# Mutating a nanobody against a Marinomonas DUF6932 protein

The target is a DUF6932 family protein from Marinomonas, or possibly one domain of it. Its binding site combines a strand rich in aromatic residues with neighboring helices. The binder is a 119-residue nanobody.

Target sequence: MSQKETFEPLYNGGFHVKTLGQIKSELVDAFPLSQTRLILFNKFSLFLDHLINKLHVKPDTIWIDGSYTTVKENPADIDILVVFDKDSANAMSQNNQKDLKQLIANKGFSSLYSCDVYWVSKGDQEMMSYWRGWYGFDRKDNAKGIIKLTMEEPV

Starting nanobody: QVQLAETGGGLVQPGGARTLSCAASESVDDFQVSGWYRQAPGKPRELVAEIRRNGSTRYGDSLKGRFTISRDNAANTVNLQMNNLAPEDTALYYCNAIIFYEVNTKLYWGQGTQVTVSS

A model of the two together, with the target as the first chain:
Amino acid sequence: MSQKETFEPLYNGGFHVKTLGQIKSELVDAFPLSQTRLILFNKFSLFLDHLINKLHVKPDTIWIDGSYTTVKENPADIDILVVFDKDSANAMSQNNQKDLKQLIANKGFSSLYSCDVYWVSKGDQEMMSYWRGWYGFDRKDNAKGIIKLTMEEPV
Amino acid sequence: QVQLAETGGGLVQPGGARTLSCAASESVDDFQVSGWYRQAPGKPRELVAEIRRNGSTRYGDSLKGRFTISRDNAANTVNLQMNNLAPEDTALYYCNAIIFYEVNTKLYWGQGTQVTVSS
């Protein structure tokens, strides 16, 4: 009986704040033989553009995890958690709110961008701890680093 | 409001198998996570199994691959297949669901179904 393969994490346990440029360098350019990592990075960039610039979602933070943050040569998708709050949602147009709801309900982000996107309310510390349990450990309960995306350039 | 109803509990002999089913009042495709937990008398509630919308699963450490969680979209249920049951598996088994609705994380629990393993 085969066991599901566990890939070694690229980052030690805890949060690792990264810009898009750092993600490209460390998760794409470092894997020059990968057949999926560049494609996934480009799709992730389109996901961010759709979310932030077209829908005007203003997430508090975005976590990136899954096999994309491991030594796996050819991950199939990117695991993403979006921390989002009511104030940002209420500032969106009614049409954009409807579009976001539909995209969430019909797995649209997975279809369009190969992003497995999960959502949590800002300020819900119990749920944040719960998702850290999914993302911060591999299936053997070894600590595994989580990327926190920042759009700000390093000082 | 999401309603979750567990079925499939009861008395089972050691080494036996049983499938628990969690019927939902909303589409199980809308749940970010569906899960099964259990609580034996005098013990804290513990994770048995969870399945994310993308199909990824995780299991409680003590269960050693004996249990399998799955979704049945046609029946609109979340199912737990339990094999090689032992007396220490005696507990009240709860399903739950996590949904993100109108920018709120909502967690729903069923009422539970009792599984009793005895000789």
């Amino acid at each position: 009986m085969s066991q599901k393969e566990t890939f070694e994490p690229l980052y030690n346990g805890g949060f690792h704040v990264k810009t898009l440029g750092q993600i490209k360098s460390e998760l794409v350019d470092a894997f020059p033989l990968s057949q999926t990592r560049l494609i996934l990075f480009n799709k992730f960039s389109l996901f961010l553009d759709h979310l932030i610039n077209k829908l005007h979602v203003k997430p508090d933070t975005i976590w990136i995890d899954g096999s994309y943050t491991t030594v796996k040569e050819n991950p199939a998708d990117i695991d993403i958690l979006v921390v989002f709050d009511k104030d940002s949602a209420n500032a969106m147009s009614q049409n954009n709110q409807k579009d976001l709801k539909q995209l969430i309900a019909n797995k649209g982000f997975s279809s369009l961008y190969s992003c497995d996107v999960y959502w949590v309310s800002k300020g819900d510390q119990e749920m944040m701890s719960y998702w850290r349990g999914w993302y911060g450990f591999d299936r053997k309960d070894n600590a595994k680093g989580i990327i926190k995306l920042t759009m700000e350039e390093p000082v | 409001q999401v309603q979750l109803a567990e079925t499939g509990g009861g008395l089972v002999q050691p080494g036996g198998a049983r499938t628990l089913s969690c019927a939902a009042s909303e589409s199980v495709d809308d749940f970010q996570v569906s899960g099964w937990y259990r609580q034996a008398p005098g013990k804290p509630r513990e994770l048995v199994a969870e399945i994310r919308r993308n199909g990824s699963t995780r299991y409680g450490d003590s269960l050693k691959g004996r249990f399998t969680i799955s979704r049945d979209n046609a029946a609109n249920t979340v199912n737990l297949q339990m094999n090689n049951l032992a007396p220490e598996d005696t507990a009240l088994y709860y399903c739950n669901a996590i949904i993100f609705y109108e920018v709120n994380t909502k967690l729903y629990w069923g009422q539970g179904t009792q599984v009793t393993v005895s000789s």

All structures and outcomes here come from computation, not from an assay. Numbering runs sequentially along each chain and follows no antibody scheme.

At the start, CDR2 and CDR3 both meet the target strand D116–S121, while all three CDRs touch the helical patch formed by target M127, Y130, W131 and W134. Each variant is built on and compared with the reference, the best design so far. Mutations always refer to the nanobody.

## 1. R52S

The R52S variant is predicted to bind far less tightly than the reference. In CDR2, R52 forms a salt bridge with target D79 and lies against target Y118, W131 and W134. The variant yields no reliable pose, probably because serine has neither the reach nor the charge for this role.

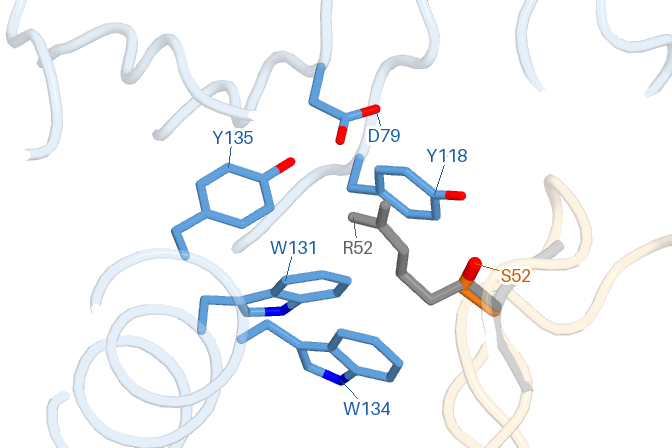
R52S laid onto the starting pose near target D79, Y118, W131 and W134, with the old side chain gray, the new one orange and target residues blue. Here and below, any dashes link polar atoms that lie close in one sampled model; the text goes by what most predictions agree on, which may be fewer bonds.

## 2. E50A+N104D

Relative to the reference, E50A+N104D leaves the predicted interaction neither stronger nor weaker. In CDR2, E50 hydrogen-bonds to target Y130 and W134, whereas alanine only rests against W134. In CDR3, N104 grazes target K86 and S121, while aspartate makes a salt bridge to the first and a hydrogen bond to the second. Gain and loss may cancel, and neither mutation is kept.

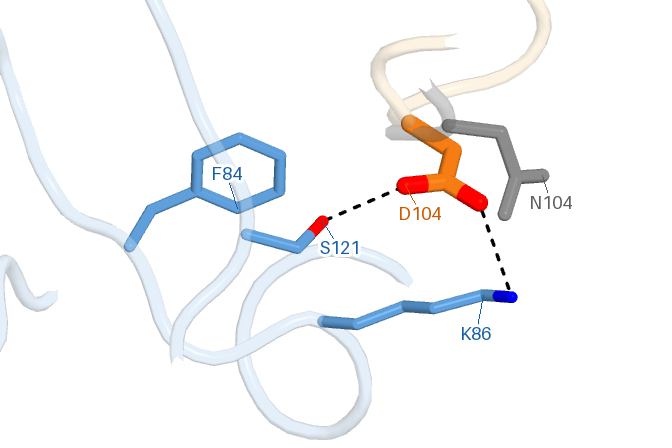
N104D with target F84, K86 and S121.

## 3. T105Y

There is reason to expect that T105Y makes binding much weaker. In CDR3, T105 hydrogen-bonds to target S121 through both backbone and side chain, and touches target M127. No convincing complex emerges with tyrosine, whose ring may be too large to fit beside the strand.

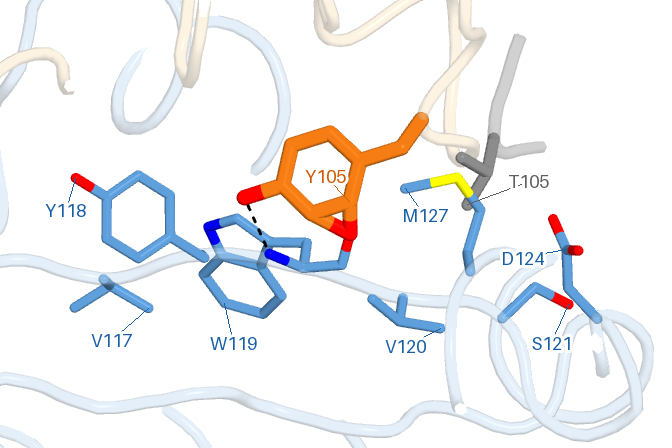
T105Y with target V117–S121, D124 and M127.

## 4. N104Q

The predicted affinity of the N104Q variant comes out ahead of the reference. Asparagine brushes target K86 and S121, and the longer glutamine brushes only S121, so the contacts do not explain the gain. N104Q joins the reference.

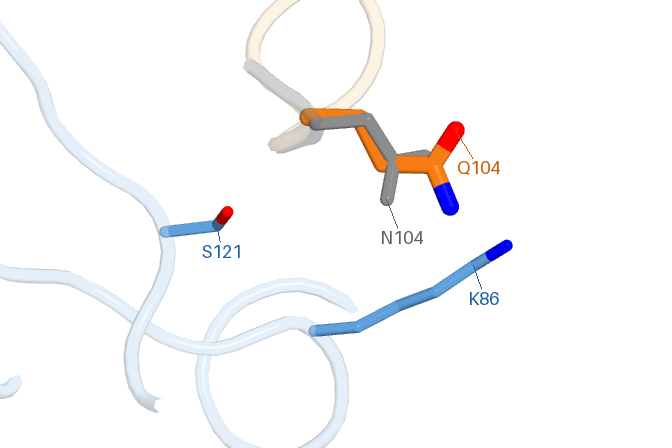
N104Q with target K86 and S121.

## 5. N54S+F100L

Computed affinity following N54S+F100L turns out far lower. In CDR2, N54 hydrogen-bonds to target D116 and, through its backbone, to Y118. In CDR3, F100 covers target W119, V120 and S121. Both replacements are smaller and could loosen the fit, but the pose is uncertain and their effects cannot be separated.

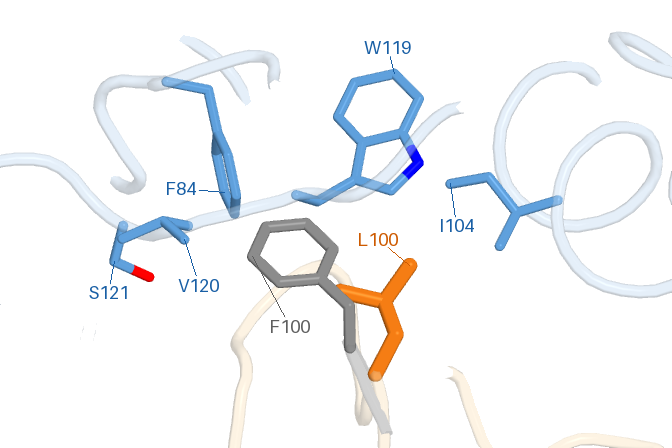
F100L with target F84, I104, W119, V120 and S121.

## 6. R52G

The R52G variant is modelled as binding far less tightly than the reference, with no dependable pose. Glycine removes the side chain that pairs with target D79 and lines the nearby aromatic rings. As with serine, the likely problem is lost length and charge.

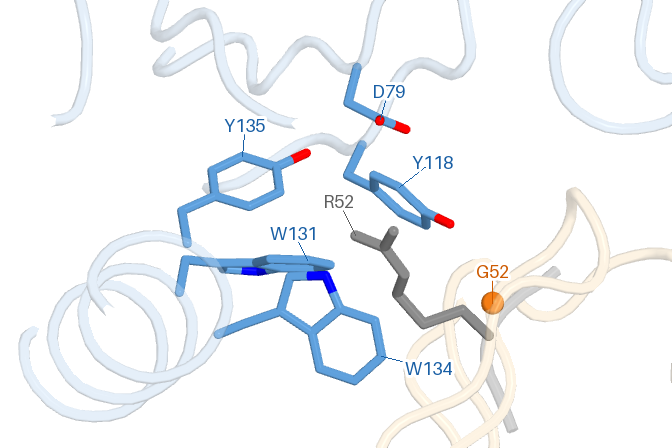
R52G with target D79, Y118, W131, W134 and Y135.

## 7. Q104S

Compared with the reference, Q104S makes the predicted interaction weaker. Both side chains only skim target S121. Nearby, binder F100 loses target V120 and binder V103 loses target K86, although binder T105 gains a hydrogen bond to the target W119 backbone. Position 104 may act indirectly, by shaping CDR3.

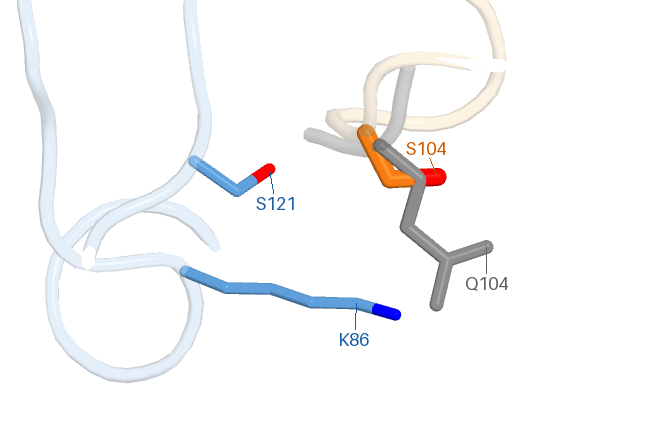
Q104S with target K86 and S121.

## 8. R53I

R53I is expected to weaken binding greatly. In CDR2, R53 hydrogen-bonds to the backbone of target I104 and lies along target K107. The variant has no trustworthy pose, perhaps because a branched, nonpolar side chain suits these polar surroundings poorly.

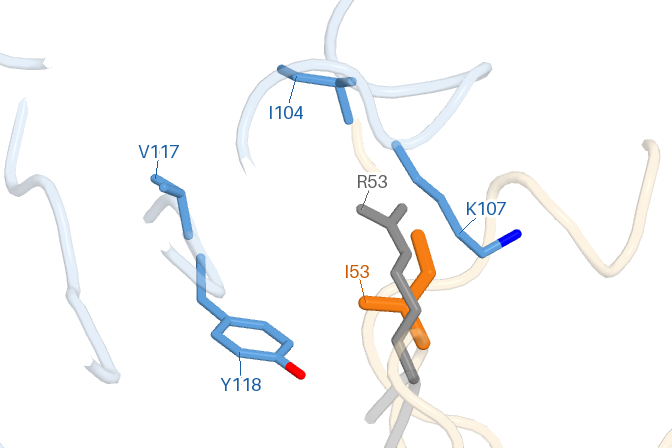
R53I with target I104, K107, V117 and Y118.

## 9. V103F

Set against the reference, the V103F variant comes out ahead in computed affinity. In CDR3, valine touches target F84, D85, K86 and A89. Phenylalanine keeps F84 and A89 and extends to target Q97, L100 and K101, apparently filling a largely hydrophobic pocket beyond valine's reach. Binder E102 also gains a salt bridge to target K101. V103F is carried forward alongside N104Q.

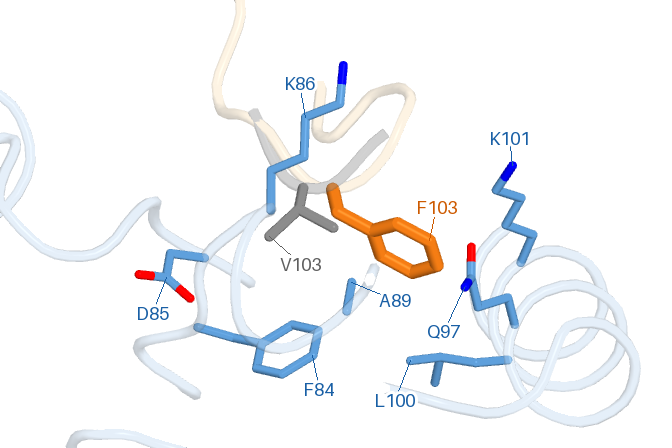
V103F with target F84, A89, Q97, L100 and K101.

## 10. F100W+T105L

Predicted affinity after F100W+T105L turns out much lower. In the reference, F100 sits against target I104, W119 and V120, and T105 hydrogen-bonds to target S121. Both replacements add bulk, and leucine lacks a hydroxyl. Crowding is plausible, but no clear pose emerges and neither mutation can be singled out.

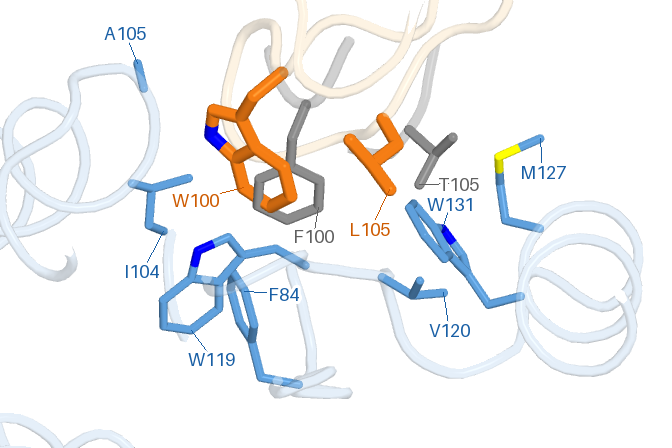
F100W+T105L with target F84, I104, W119, V120 and M127.

## 11. R58K

The R58K variant is predicted to bind about as tightly as the reference. Either long, basic side chain at this CDR2 position rests on target W134, and binder E50 picks up a hydrogen bond to that tryptophan. Arginine's guanidinium seems dispensable here, but the reference is unchanged.

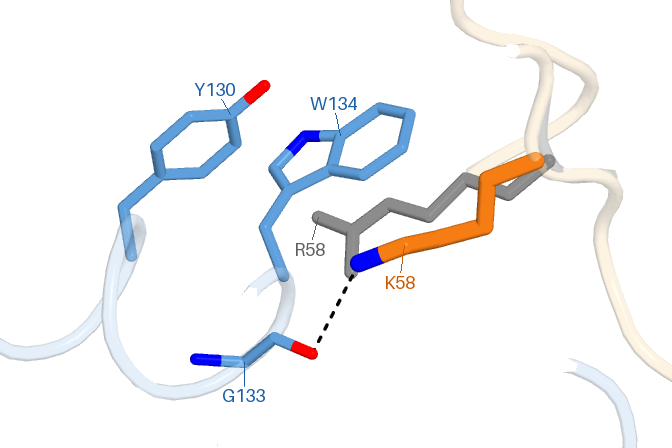
R58K with target Y130, G133 and W134.

## 12. R52K+N54G

Relative to the reference, R52K+N54G makes the modelled interaction stronger. Lysine preserves the salt bridge to target D79 and the packing with Y118 and W134, while giving up W131. Glycine drops the contact with target D116 but keeps the backbone hydrogen bond to Y118.

Binder R53 gains its own backbone bond to target Y118, and binder T105 loses its bonds to target S121. Glycine's flexibility may help CDR2 settle against the strand, though neither mutation is tested alone. Both enter the reference.

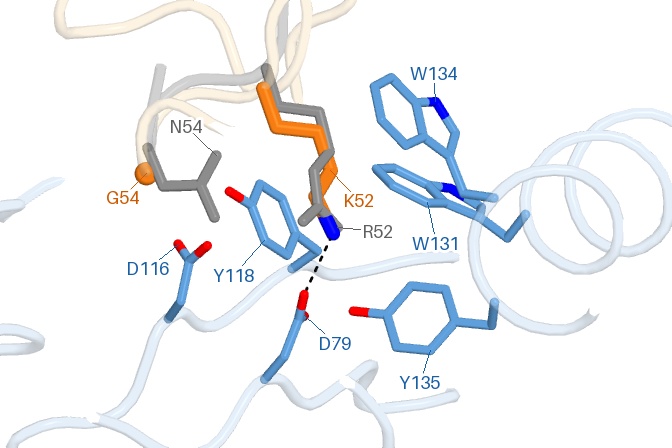
R52K+N54G with target D79, D116, Y118, W131 and W134.

## 13. L107R

There is reason to expect that L107R makes binding neither stronger nor weaker. In CDR3, leucine has no consistent target contact, and arginine only grazes target Y130. The salt bridge to target K107 passes from binder D29 to D30. The mutated position appears peripheral, and leucine stays.

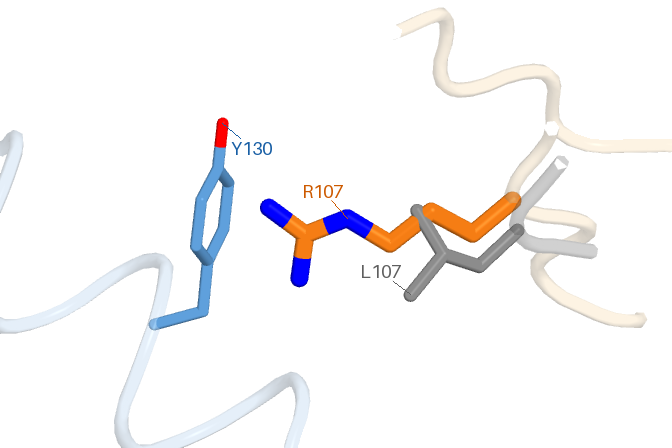
L107R with target Y130.

## 14. R53D

The predicted affinity of the R53D variant comes out even with the reference. Aspartate loses arginine's hydrogen bonds to the target I104 and V117 backbones but keeps the backbone bond to Y118. It gains a salt bridge to target K107 while approaching the like-charged target D116. Taken with R53I, this suggests that polarity matters more than the sign of the charge. Arginine is retained.

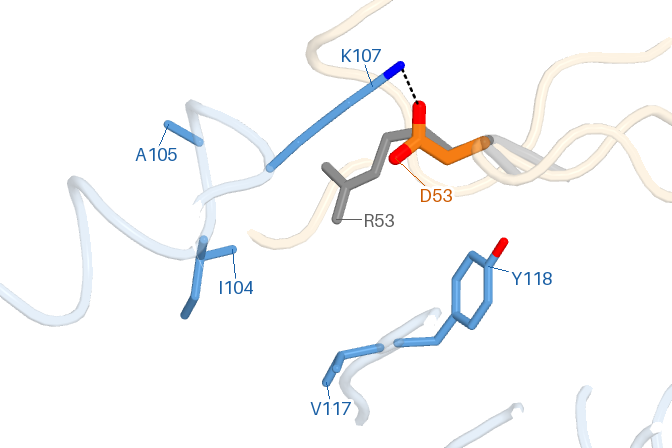
R53D with target I104, K107, V117 and Y118.

## 15. F103Y

Computed affinity following F103Y turns out essentially unchanged. Tyrosine keeps the ring's contacts with target F84, K86, A89, L100 and I104, but loses K101, as does the salt bridge from binder E102. The pocket seems to accept either ring with no benefit from the hydroxyl, and phenylalanine stays.

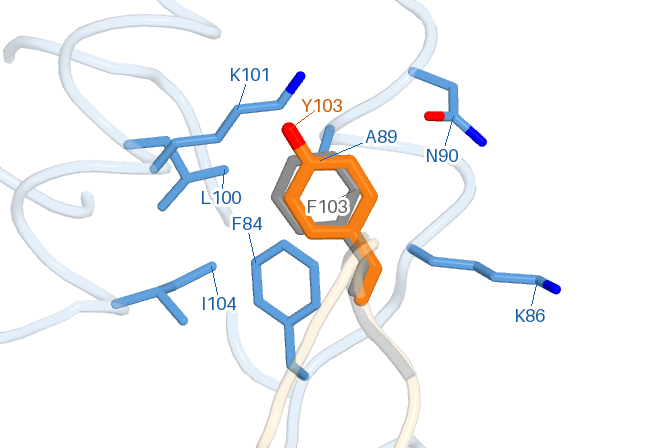
F103Y with target F84, K86, A89, L100, K101 and I104.

## 16. E50M+F100K

The E50M+F100K variant is expected to bind far less tightly than the reference and has no reliable pose. Methionine cannot reproduce glutamate's hydrogen bond to target Y130. Lysine puts a charge where F100 meets the hydrophobic target residues F84, I104, W119 and V120. Either change could be responsible.

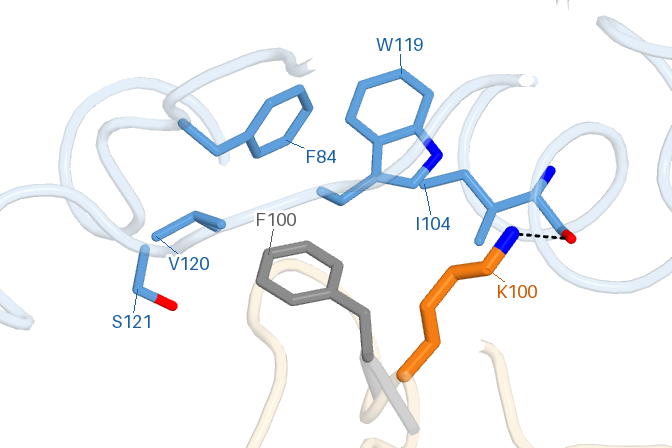
F100K with target F84, I104, W119, V120 and S121.

## 17. E50Y

Against the reference, E50Y makes the predicted interaction much weaker. Tyrosine still touches target W134 but loses glutamate's hydrogen bond and packing with Y130. Binder R53 also loses target Y118, and binder T105 regaining its bonds to target S121 does not compensate. Since alanine is tolerated alongside N104D, bulk may matter more than the missing bond at position 50.

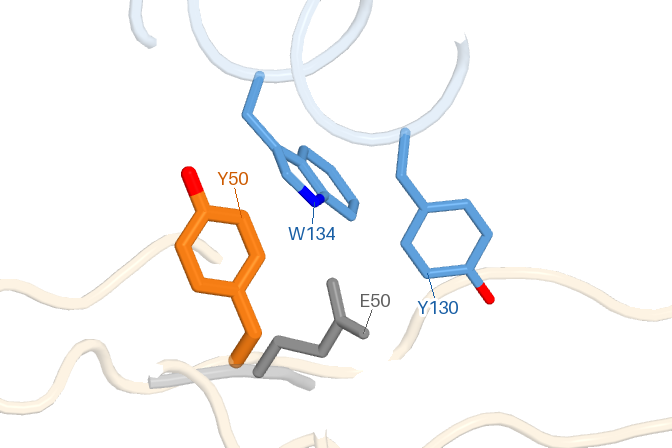
E50Y with target Y130 and W134.

## What this target wants from a binder

The best design carries R52K+N54G+V103F+N104Q. It has a confidently modelled interface and is predicted to bind far more tightly than the starting nanobody.

Final nanobody: QVQLAETGGGLVQPGGARTLSCAASESVDDFQVSGWYRQAPGKPRELVAEIKRGGSTRYGDSLKGRFTISRDNAANTVNLQMNNLAPEDTALYYCNAIIFYEFQTKLYWGQGTQVTVSS

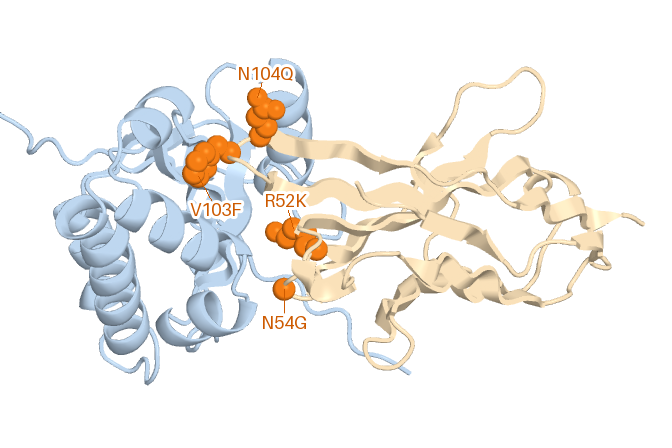
The final complex, with the target pale blue, the binder pale orange and side chains that differ from the start as orange spheres.

In CDR2, the predictions favor a long, positive side chain at 52 that reaches target D79 among the aromatic rings. They favor a polar residue at 53, where either charge serves, and backbone hydrogen bonding to target Y118, with glycine at 54 succeeding in combination with K52. Glutamate at 50 suits target Y130 and W134.

In CDR3, they favor an aromatic ring at 103 for the pocket around target F84, A89 and L100, along with glutamine at 104 and the compact threonine at 105. Phenylalanine at 100 is worth keeping against target W119 and V120, although its replacements are tested only in pairs. Binder positions 58 and 107 accept the substitutions tried, without gain.

The predictions argue against very short side chains at 52, isoleucine at 53, serine at 104 and bulky rings at 50 or 105.